# Point mutations in a minibinder against a bacterial ACT domain-containing protein

The target is a bacterial ACT domain-containing protein.

Target sequence: MSSGDGSSTSFETMRGRDYPTIRQFTVFLENRVGQLLEVVRRFEGTGIRIVALSISDSAECAFVRFLVSHPERGREILERAGLAIIESDLIGVELPEGGQPLLQICSALLQAEINIIQAYPLIFRPHGEPAVAIMVDNTEQALETLARKGFRMITEGDLLDSMG

Starting binder sequence: GIPMTFSVEELRVVIEAMLSIAKRRGVDEDYDIIEDFANEIAESDDPEKVEMAKEYLEEIKRLR

Predicted starting complex, target first:
Amino acid sequence: MSSGDGSSTSFETMRGRDYPTIRQFTVFLENRVGQLLEVVRRFEGTGIRIVALSISDSAECAFVRFLVSHPERGREILERAGLAIIESDLIGVELPEGGQPLLQICSALLQAEINIIQAYPLIFRPHGEPAVAIMVDNTEQALETLARKGFRMITEGDLLDSMG
Amino acid sequence: GIPMTFSVEELRVVIEAMLSIAKRRGVDEDYDIIEDFANEIAESDDPEKVEMAKEYLEEIKRLR
Repeated sequence: MSSGDGSSTSFETMRGRDYPTIRQFTVFLENRVGQLLEVVRRFEGTGIRIVALSISDSAECAFVRFLVSHPERGREILERAGLAIIESDLIGVELPEGGQPLLQICSALLQAEINIIQAYPLIFRPHGEPAVAIMVDNTEQALETLARKGFRMITEGDLLDSMG
Repeated sequence: GIPMTFSVEELRVVIEAMLSIAKRRGVDEDYDIIEDFANEIAESDDPEKVEMAKEYLEEIKRLR
């Protein structure tokens, strides 16, 4: 019998469901609407969902940061499109209950002397609550700090489950 | 097409990103592309997608 049949793991990522960070792709595009739409249309019919998207632009170019439900398949799609991509590890964290959830996250990281480099929301609720993806200057320390303070993290498996 | 594949939430995020670029550039051709995409979404069988598309078509009229 052949080993390597992934029928029970057909949707799993190479890093596994419990991997504690999630993967952002950054692509650089001409600063025009048509090029963004072309990239998004590459995901049509693939079953891969866009989990979060953020754009930074200038007069001459834009870069698009996004998370997808299956990072290895997403990378293949972007590579087949001929796009140069940058991969980054982000921390997905559920917004805590209370009046100022972003302030709670920022305060926890500030107390640990960890800087937030970027942040943007997820477009679905992996555990029924809103969540954000953050990039920090010390990922391992941030994961430990947030876990110790009782925040709920979003794993690669949580994003994979959004494929429906 | 994309309207049948993507959720309402995914389509909203995409359109908002397209609008961000269009507002910065200030060229009519960008809005034409967004309108064509929104019209495609408005042909969907999903009432939620249709309503969202109509909202963006109205917003684009105000922006142009």

All structures and changes in binding described here are computational predictions rather than experimental observations.

## Glu10Asp

Shortening Glu10, in the binder's first helix, to aspartate is predicted to impair binding severely. The glutamate lies against target Arg49, Ile50 and Ile123, forming a salt bridge with Arg49 and a hydrogen bond to the Ile50 backbone. Aspartate retains only the salt bridge. Because the charge is unchanged, the loss suggests that reach matters here. The starting design remains the running best.

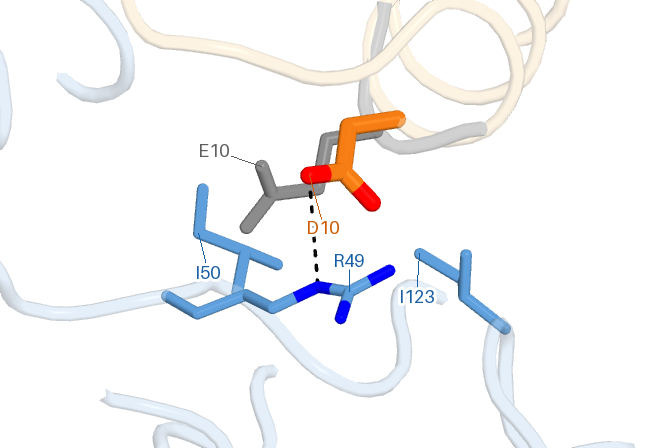
Glu10Asp, with the old side chain in gray, the new one in orange, and target Arg49, Ile50 and Ile123 in blue. In every panel, a dashed line is a polar contact in that particular model; the text follows the consensus of the predictions, so the two can differ.

## Glu10Tyr

With tyrosine at the same position, predicted affinity falls, and the mutation is not kept. The ring contacts target Val40, Ile50 and Ile123, but the Arg49 salt bridge and the hydrogen bond to Ile50 disappear. Farther along the helix, binder Arg25 also loses its hold on target Asn31. The added hydrophobic surface apparently does not make up for these polar interactions.

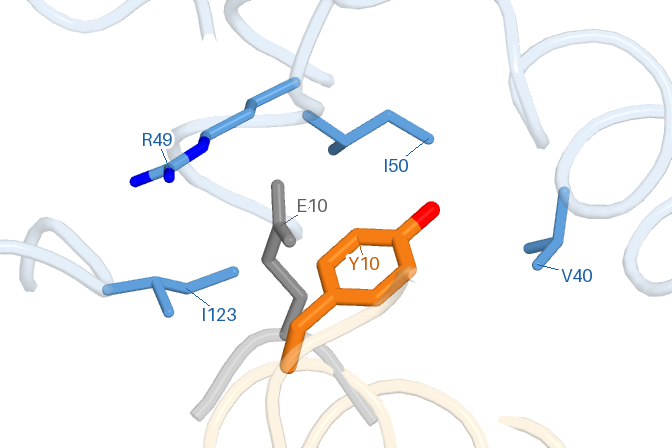
Glu10Tyr beside target Val40, Arg49, Ile50 and Ile123.

## Glu10Arg

The Glu10Arg variant is a far poorer predicted binder than the running best and is discarded. It cannot be placed reliably on the target, so its contacts are unknown. A plausible cause is the charge reversal, which would replace the attraction to target Arg49 with repulsion.

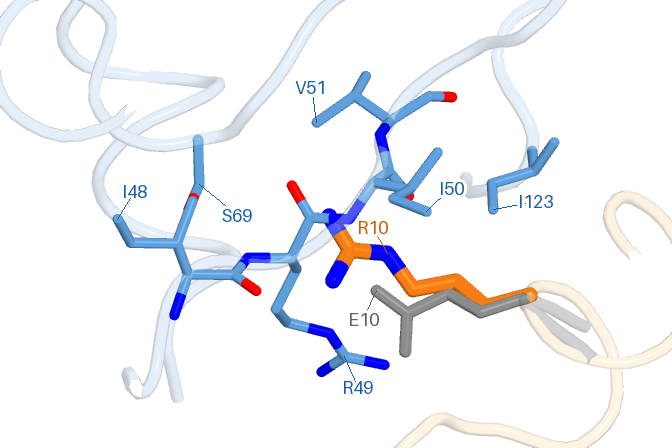
Glu10Arg superimposed on the earlier design's pose, among target Ile48, Arg49, Ile50, Val51 and Ile123.

## Ala17Arg

Predicted affinity falls sharply when Ala17, in the binder's first helix, becomes arginine. The alanine rests against target Ile55, whereas the variant has no dependable bound arrangement. A long, charged side chain is probably hard to accommodate where a methyl group meets a hydrophobic surface. Ala17 stays.

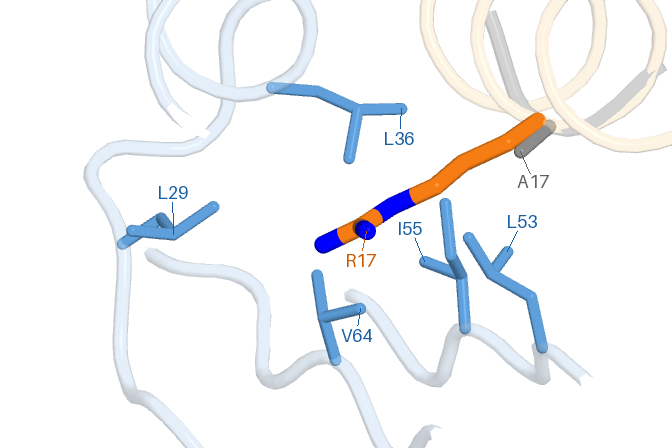
Ala17Arg overlaid on the earlier design's pose, with target Leu29, Leu36, Leu53, Ile55 and Val64.

## Glu9Tyr

Replacing binder Glu9 with tyrosine leaves predicted binding essentially unchanged. Either side chain at this first-helix position only grazes target Ile123, which may be why such different chemistries are tolerated. Binder Arg25 comes close to the similarly charged target Arg32 in this variant, with no evident net cost. The mutation is not carried forward.

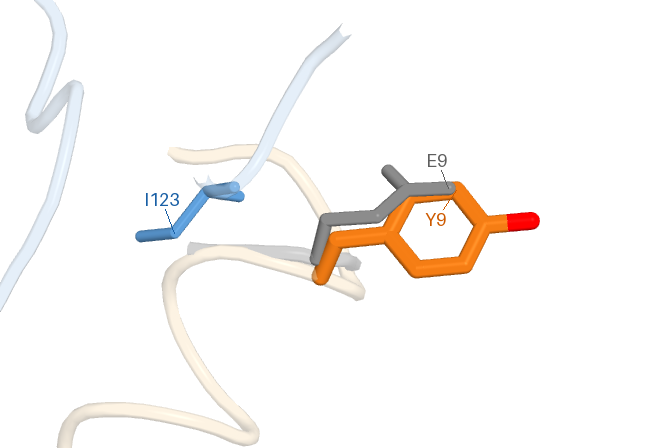
Glu9Tyr near target Ile123.

## Ile21Glu

The Ile21Glu variant is predicted to bind about as well as the running best. From the binder's first helix, isoleucine contacts target Asn31, Arg32, Val33, Leu36 and Ile55, while glutamate keeps only Val33 and Ile55. The contacts do not explain why this loss is tolerated. With no advantage to the change, Ile21 is retained.

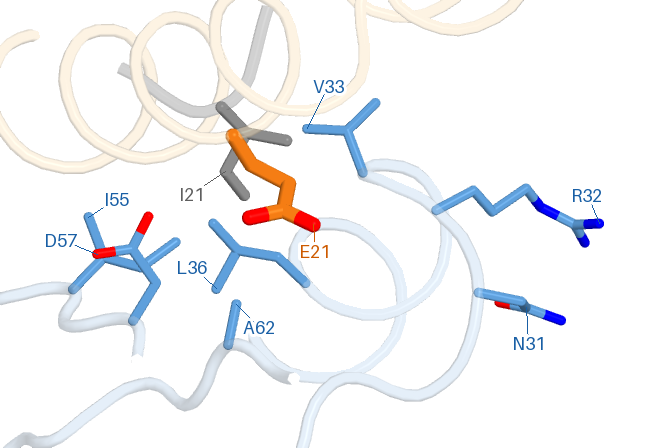
Ile21Glu among target Asn31, Arg32, Val33, Leu36 and Ile55.

## Glu10His

Histidine in place of binder Glu10 is predicted to impair binding and is not adopted. It preserves the hydrogen bond to the target Ile50 backbone and still lies against Ile50 and Ile123, but no longer engages Arg49. Binder Ile21 also separates from target Ile55. The backbone hydrogen bond therefore seems insufficient alone, as the salt bridge was with aspartate.

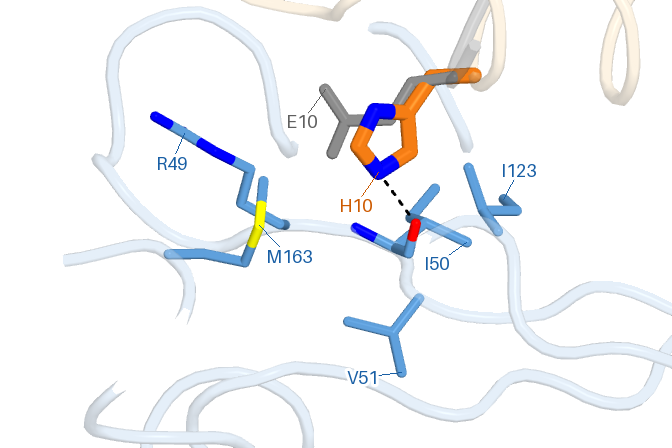
Glu10His with target Arg49, Ile50, Val51, Ile123 and Met163.

## Asp30Val

Changing Asp30, in the binder's second helix, to valine causes a large fall in predicted affinity. Both residues touch target Val33, and the differences appear elsewhere. Binder Met18 loses contact with target Leu37, and binder Ile21 with target Leu36. Binder Arg25 exchanges its hydrogen bond to the target Asn31 backbone for a salt bridge with target Asp57 and a hydrogen bond to the backbone of neighboring Ser58. This pattern suggests that Asp30 helps set how the binder sits on the target. The starting design is still the running best.

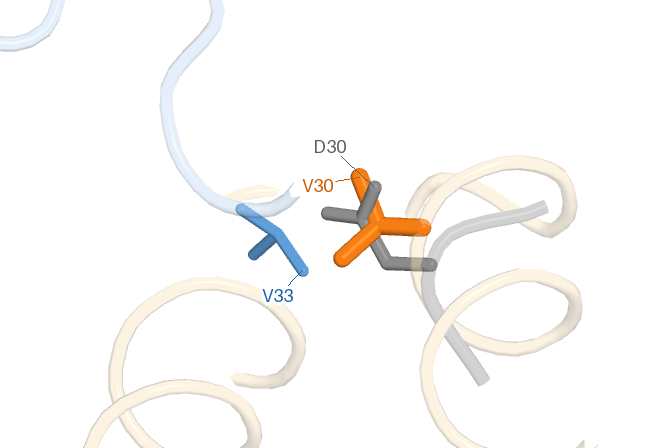
Asp30Val next to target Val33.

## Met18Ala

Changing Met18, in the binder's first helix, to alanine is predicted to improve binding greatly. Methionine contacts target Val33 and Leu37, whereas alanine reaches only Val33, so the gain does not come from a new contact. Methionine may be too bulky for a comfortable fit against this target helix. Alanine also favors helical structure and has no flexible side chain to immobilize on binding. The Met18Ala variant becomes the running best.

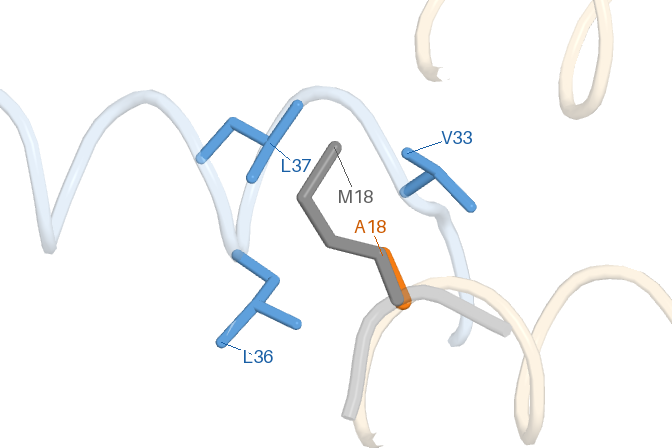
Met18Ala facing target Val33, Leu36 and Leu37.

## Arg24Tyr

On the Met18Ala background, Arg24Tyr gives a poorer predicted binder. The arginine, late in the binder's first helix, forms a salt bridge with target Asp57. Tyrosine instead lies against target Ser58 and Ala59 and hydrogen-bonds to the Ala59 backbone. These contacts appear to be worth less than the charge pair they replace, and Arg24 is kept.

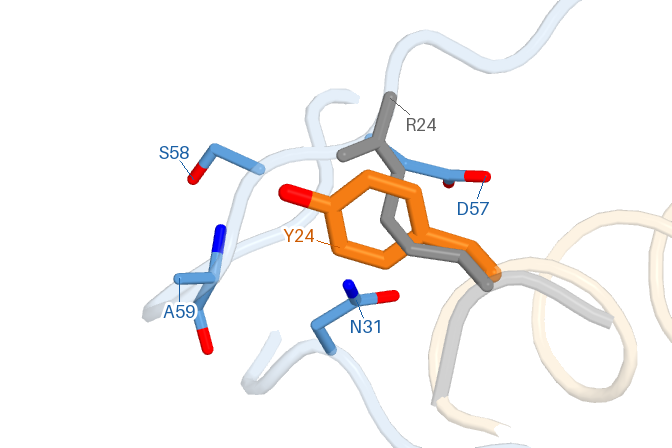
Arg24Tyr with target Asn31, Asp57, Ser58 and Ala59.

## Arg25Glu

Reversing the charge of binder Arg25 with glutamate is predicted to impair binding heavily. In the running best, the arginine lies alongside target Arg32. An acidic residue might seem a natural partner for that neighbor, yet the variant yields no trustworthy model of the complex, leaving the structural cause unresolved. The mutation is dropped.

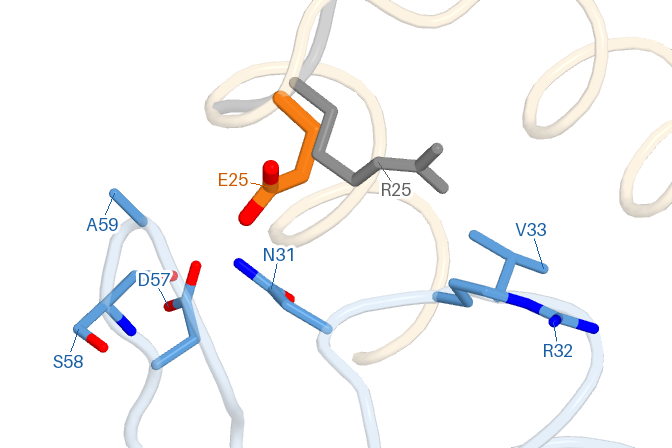
Arg25Glu placed on the earlier design's pose, near target Asn31, Arg32, Val33 and Asp57.

## Ile15Thr

Predicted affinity rises when Ile15, in the binder's first helix, becomes threonine. Neither residue makes persistent contact with the target. The only new feature is that binder Glu40 approaches target Glu44, a pairing of like charges that would not be expected to help. The contacts thus do not explain the gain, although an indirect effect on the binder's own structure is possible. The running best now carries Ile15Thr/Met18Ala.

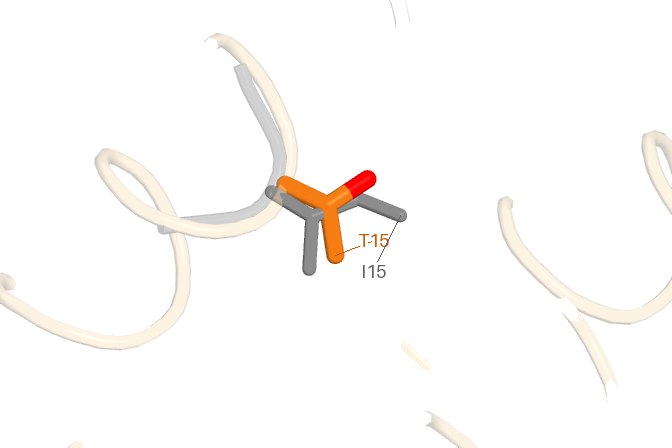
Ile15Thr, with no target residue near enough to be shown.

## Ala18Lys

Lysine at binder position 18 produces a much poorer predicted binder than the running best. Alanine sits against target Val33, but no reliable binding geometry emerges for the variant. Lysine would restore a side chain at least as long as methionine and bring a charge to a hydrophobic patch, either of which could disturb the fit. Ala18 remains.

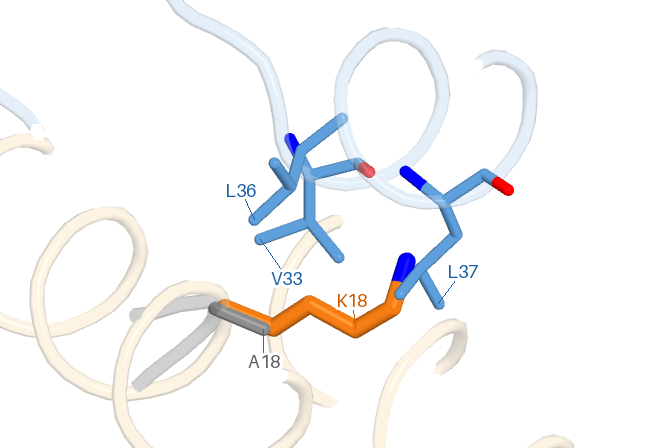
Ala18Lys superimposed on the earlier design's pose, opposite target Val33, Leu36 and Leu37.

## Asp30Pro

With Asp30Pro, predicted affinity falls steeply, and the running best is unchanged. Binder Asp30 by now both touches target Val33 and hydrogen-bonds to its backbone. Proline keeps the contact but not the bond, and it may also strain the second helix. Meanwhile, binder Ile21 picks up target Ala62, and binder Arg25 leaves target Arg32. As with valine, a nonpolar replacement seems to unsettle the neighboring interface.

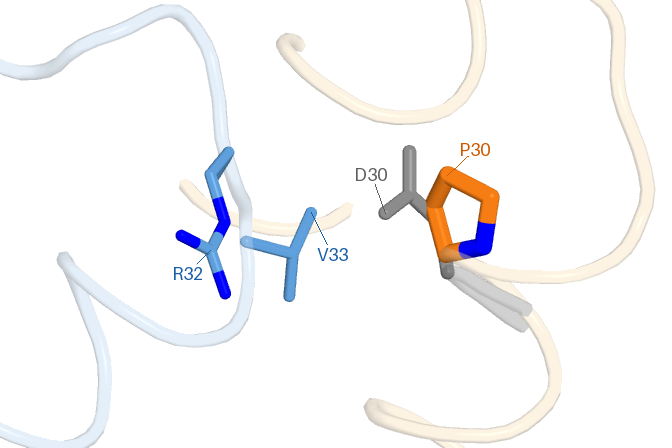
Asp30Pro beside target Arg32 and Val33.

## Arg25Asp

Aspartate in place of binder Arg25 is predicted to impair binding and is not retained. In the current running best, the arginine hydrogen-bonds to the target Asn31 backbone and rests against Arg32, whereas aspartate makes no lasting contact. Both acidic replacements are shorter than arginine and lack its hydrogen-bond donors, which may explain why neither substitutes for it.

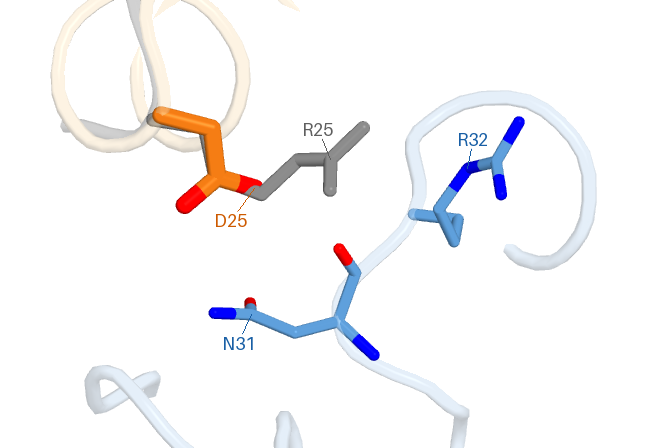
Arg25Asp near target Asn31 and Arg32.

## Ala18Asn

The Ala18Asn mutation lowers predicted affinity by a wide margin and is set aside. Asparagine touches target Leu36 and Leu37 in addition to Val33. Elsewhere, binder Glu10 no longer nestles against target Ile50, and binder Glu40 moves away from target Glu44. A polar amide is probably costly to bury among these hydrophobic residues, and its bulk may displace the helix. Together with methionine and lysine, it points to a preference for a small side chain.

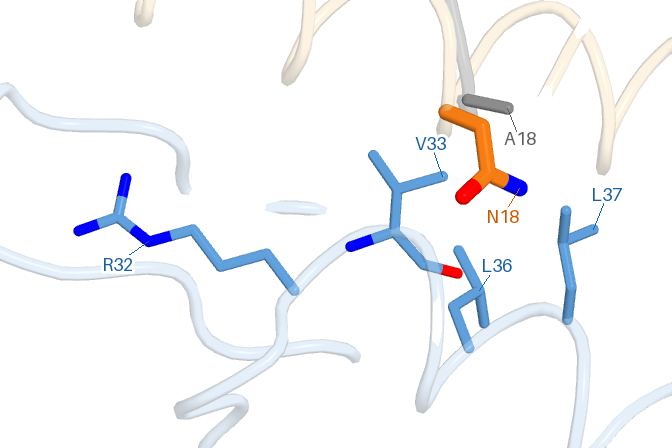
Ala18Asn with target Arg32, Val33, Leu36 and Leu37.

## Ile34Leu

Exchanging Ile34, in the binder's second helix, for leucine has no appreciable effect on predicted binding. Isoleucine sits against target Val33, while leucine only brushes it. The exact shape of this hydrophobic side chain seems to matter little, and the running best keeps Ile34.

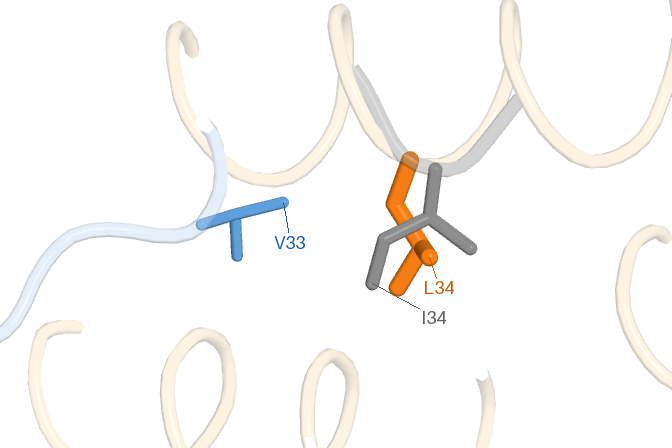
Ile34Leu next to target Val33.

## Ile33Thr

Predicted affinity holds roughly steady when binder Ile33 becomes threonine. This second-helix isoleucine contacts target Val33 and Gly34, and the smaller threonine retains only Val33. Binder Glu10 also regains its salt bridge with target Arg49, which is absent from the running best. The changes may offset each other, or both may be minor. The mutation is not carried forward.

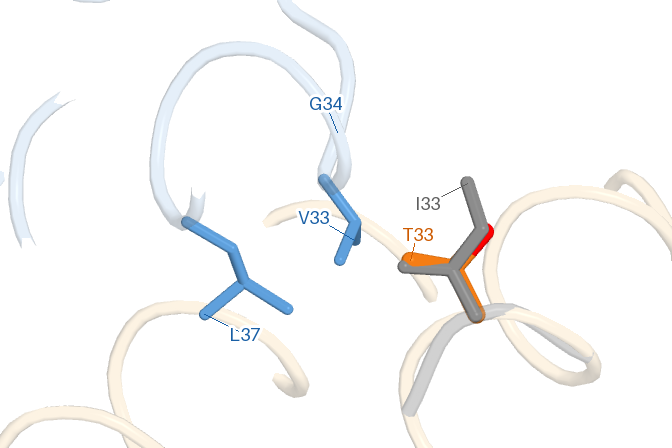
Ile33Thr with target Val33, Gly34 and Leu37.

## Final design and target preferences

The best design overall is Ile15Thr/Met18Ala, a far better predicted binder than the starting design, with a confidently modelled interface.

Final binder sequence: GIPMTFSVEELRVVTEAALSIAKRRGVDEDYDIIEDFANEIAESDDPEKVEMAKEYLEEIKRLR

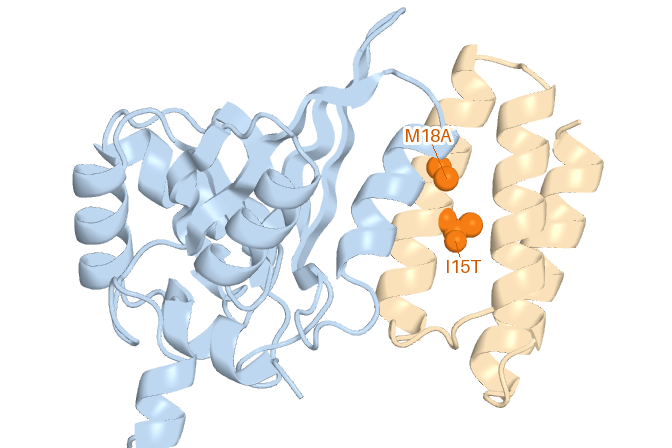
The final complex, with the target in pale blue, the binder in pale orange, and the side chains changed by Ile15Thr/Met18Ala as orange spheres.

The predictions favor a hydrophobic binder face with small residues at its center. Binder Phe6, Val13 and Val14 cover a target patch that includes Val40, Phe43, Ile50, Leu53 and Ile123. Binder Ala18, Ile21, Ile33 and Ile34 surround target Val33, while binder Phe37 meets target Leu37 and Arg41. Alanine is the best residue tried at position 18 and is strongly preferred to arginine at 17. Positions 21, 33 and 34, like peripheral position 9, each tolerate the replacement tried. Threonine is favored over isoleucine at 15 for reasons the contacts do not reveal.

Around this face, the predictions favor polar side chains with suitable reach. Binder Glu10 bonds to the target Ile50 backbone beside Arg49, and binder Arg24 pairs with target Asp57. Binder Arg25 and Asp30 bond to the backbone of target Asn31 and Val33, respectively. Binder Thr5 and Glu40 add links to target Gly45 and Arg41, but their importance is untested, as is that of binder positions 6, 13, 14 and 37.

The changes to avoid, on these predictions, are larger or charged residues at binder positions 17 and 18, a shorter, aromatic or positive residue at 10, loss of the salt bridge at 24, acids at 25, and valine or proline at 30.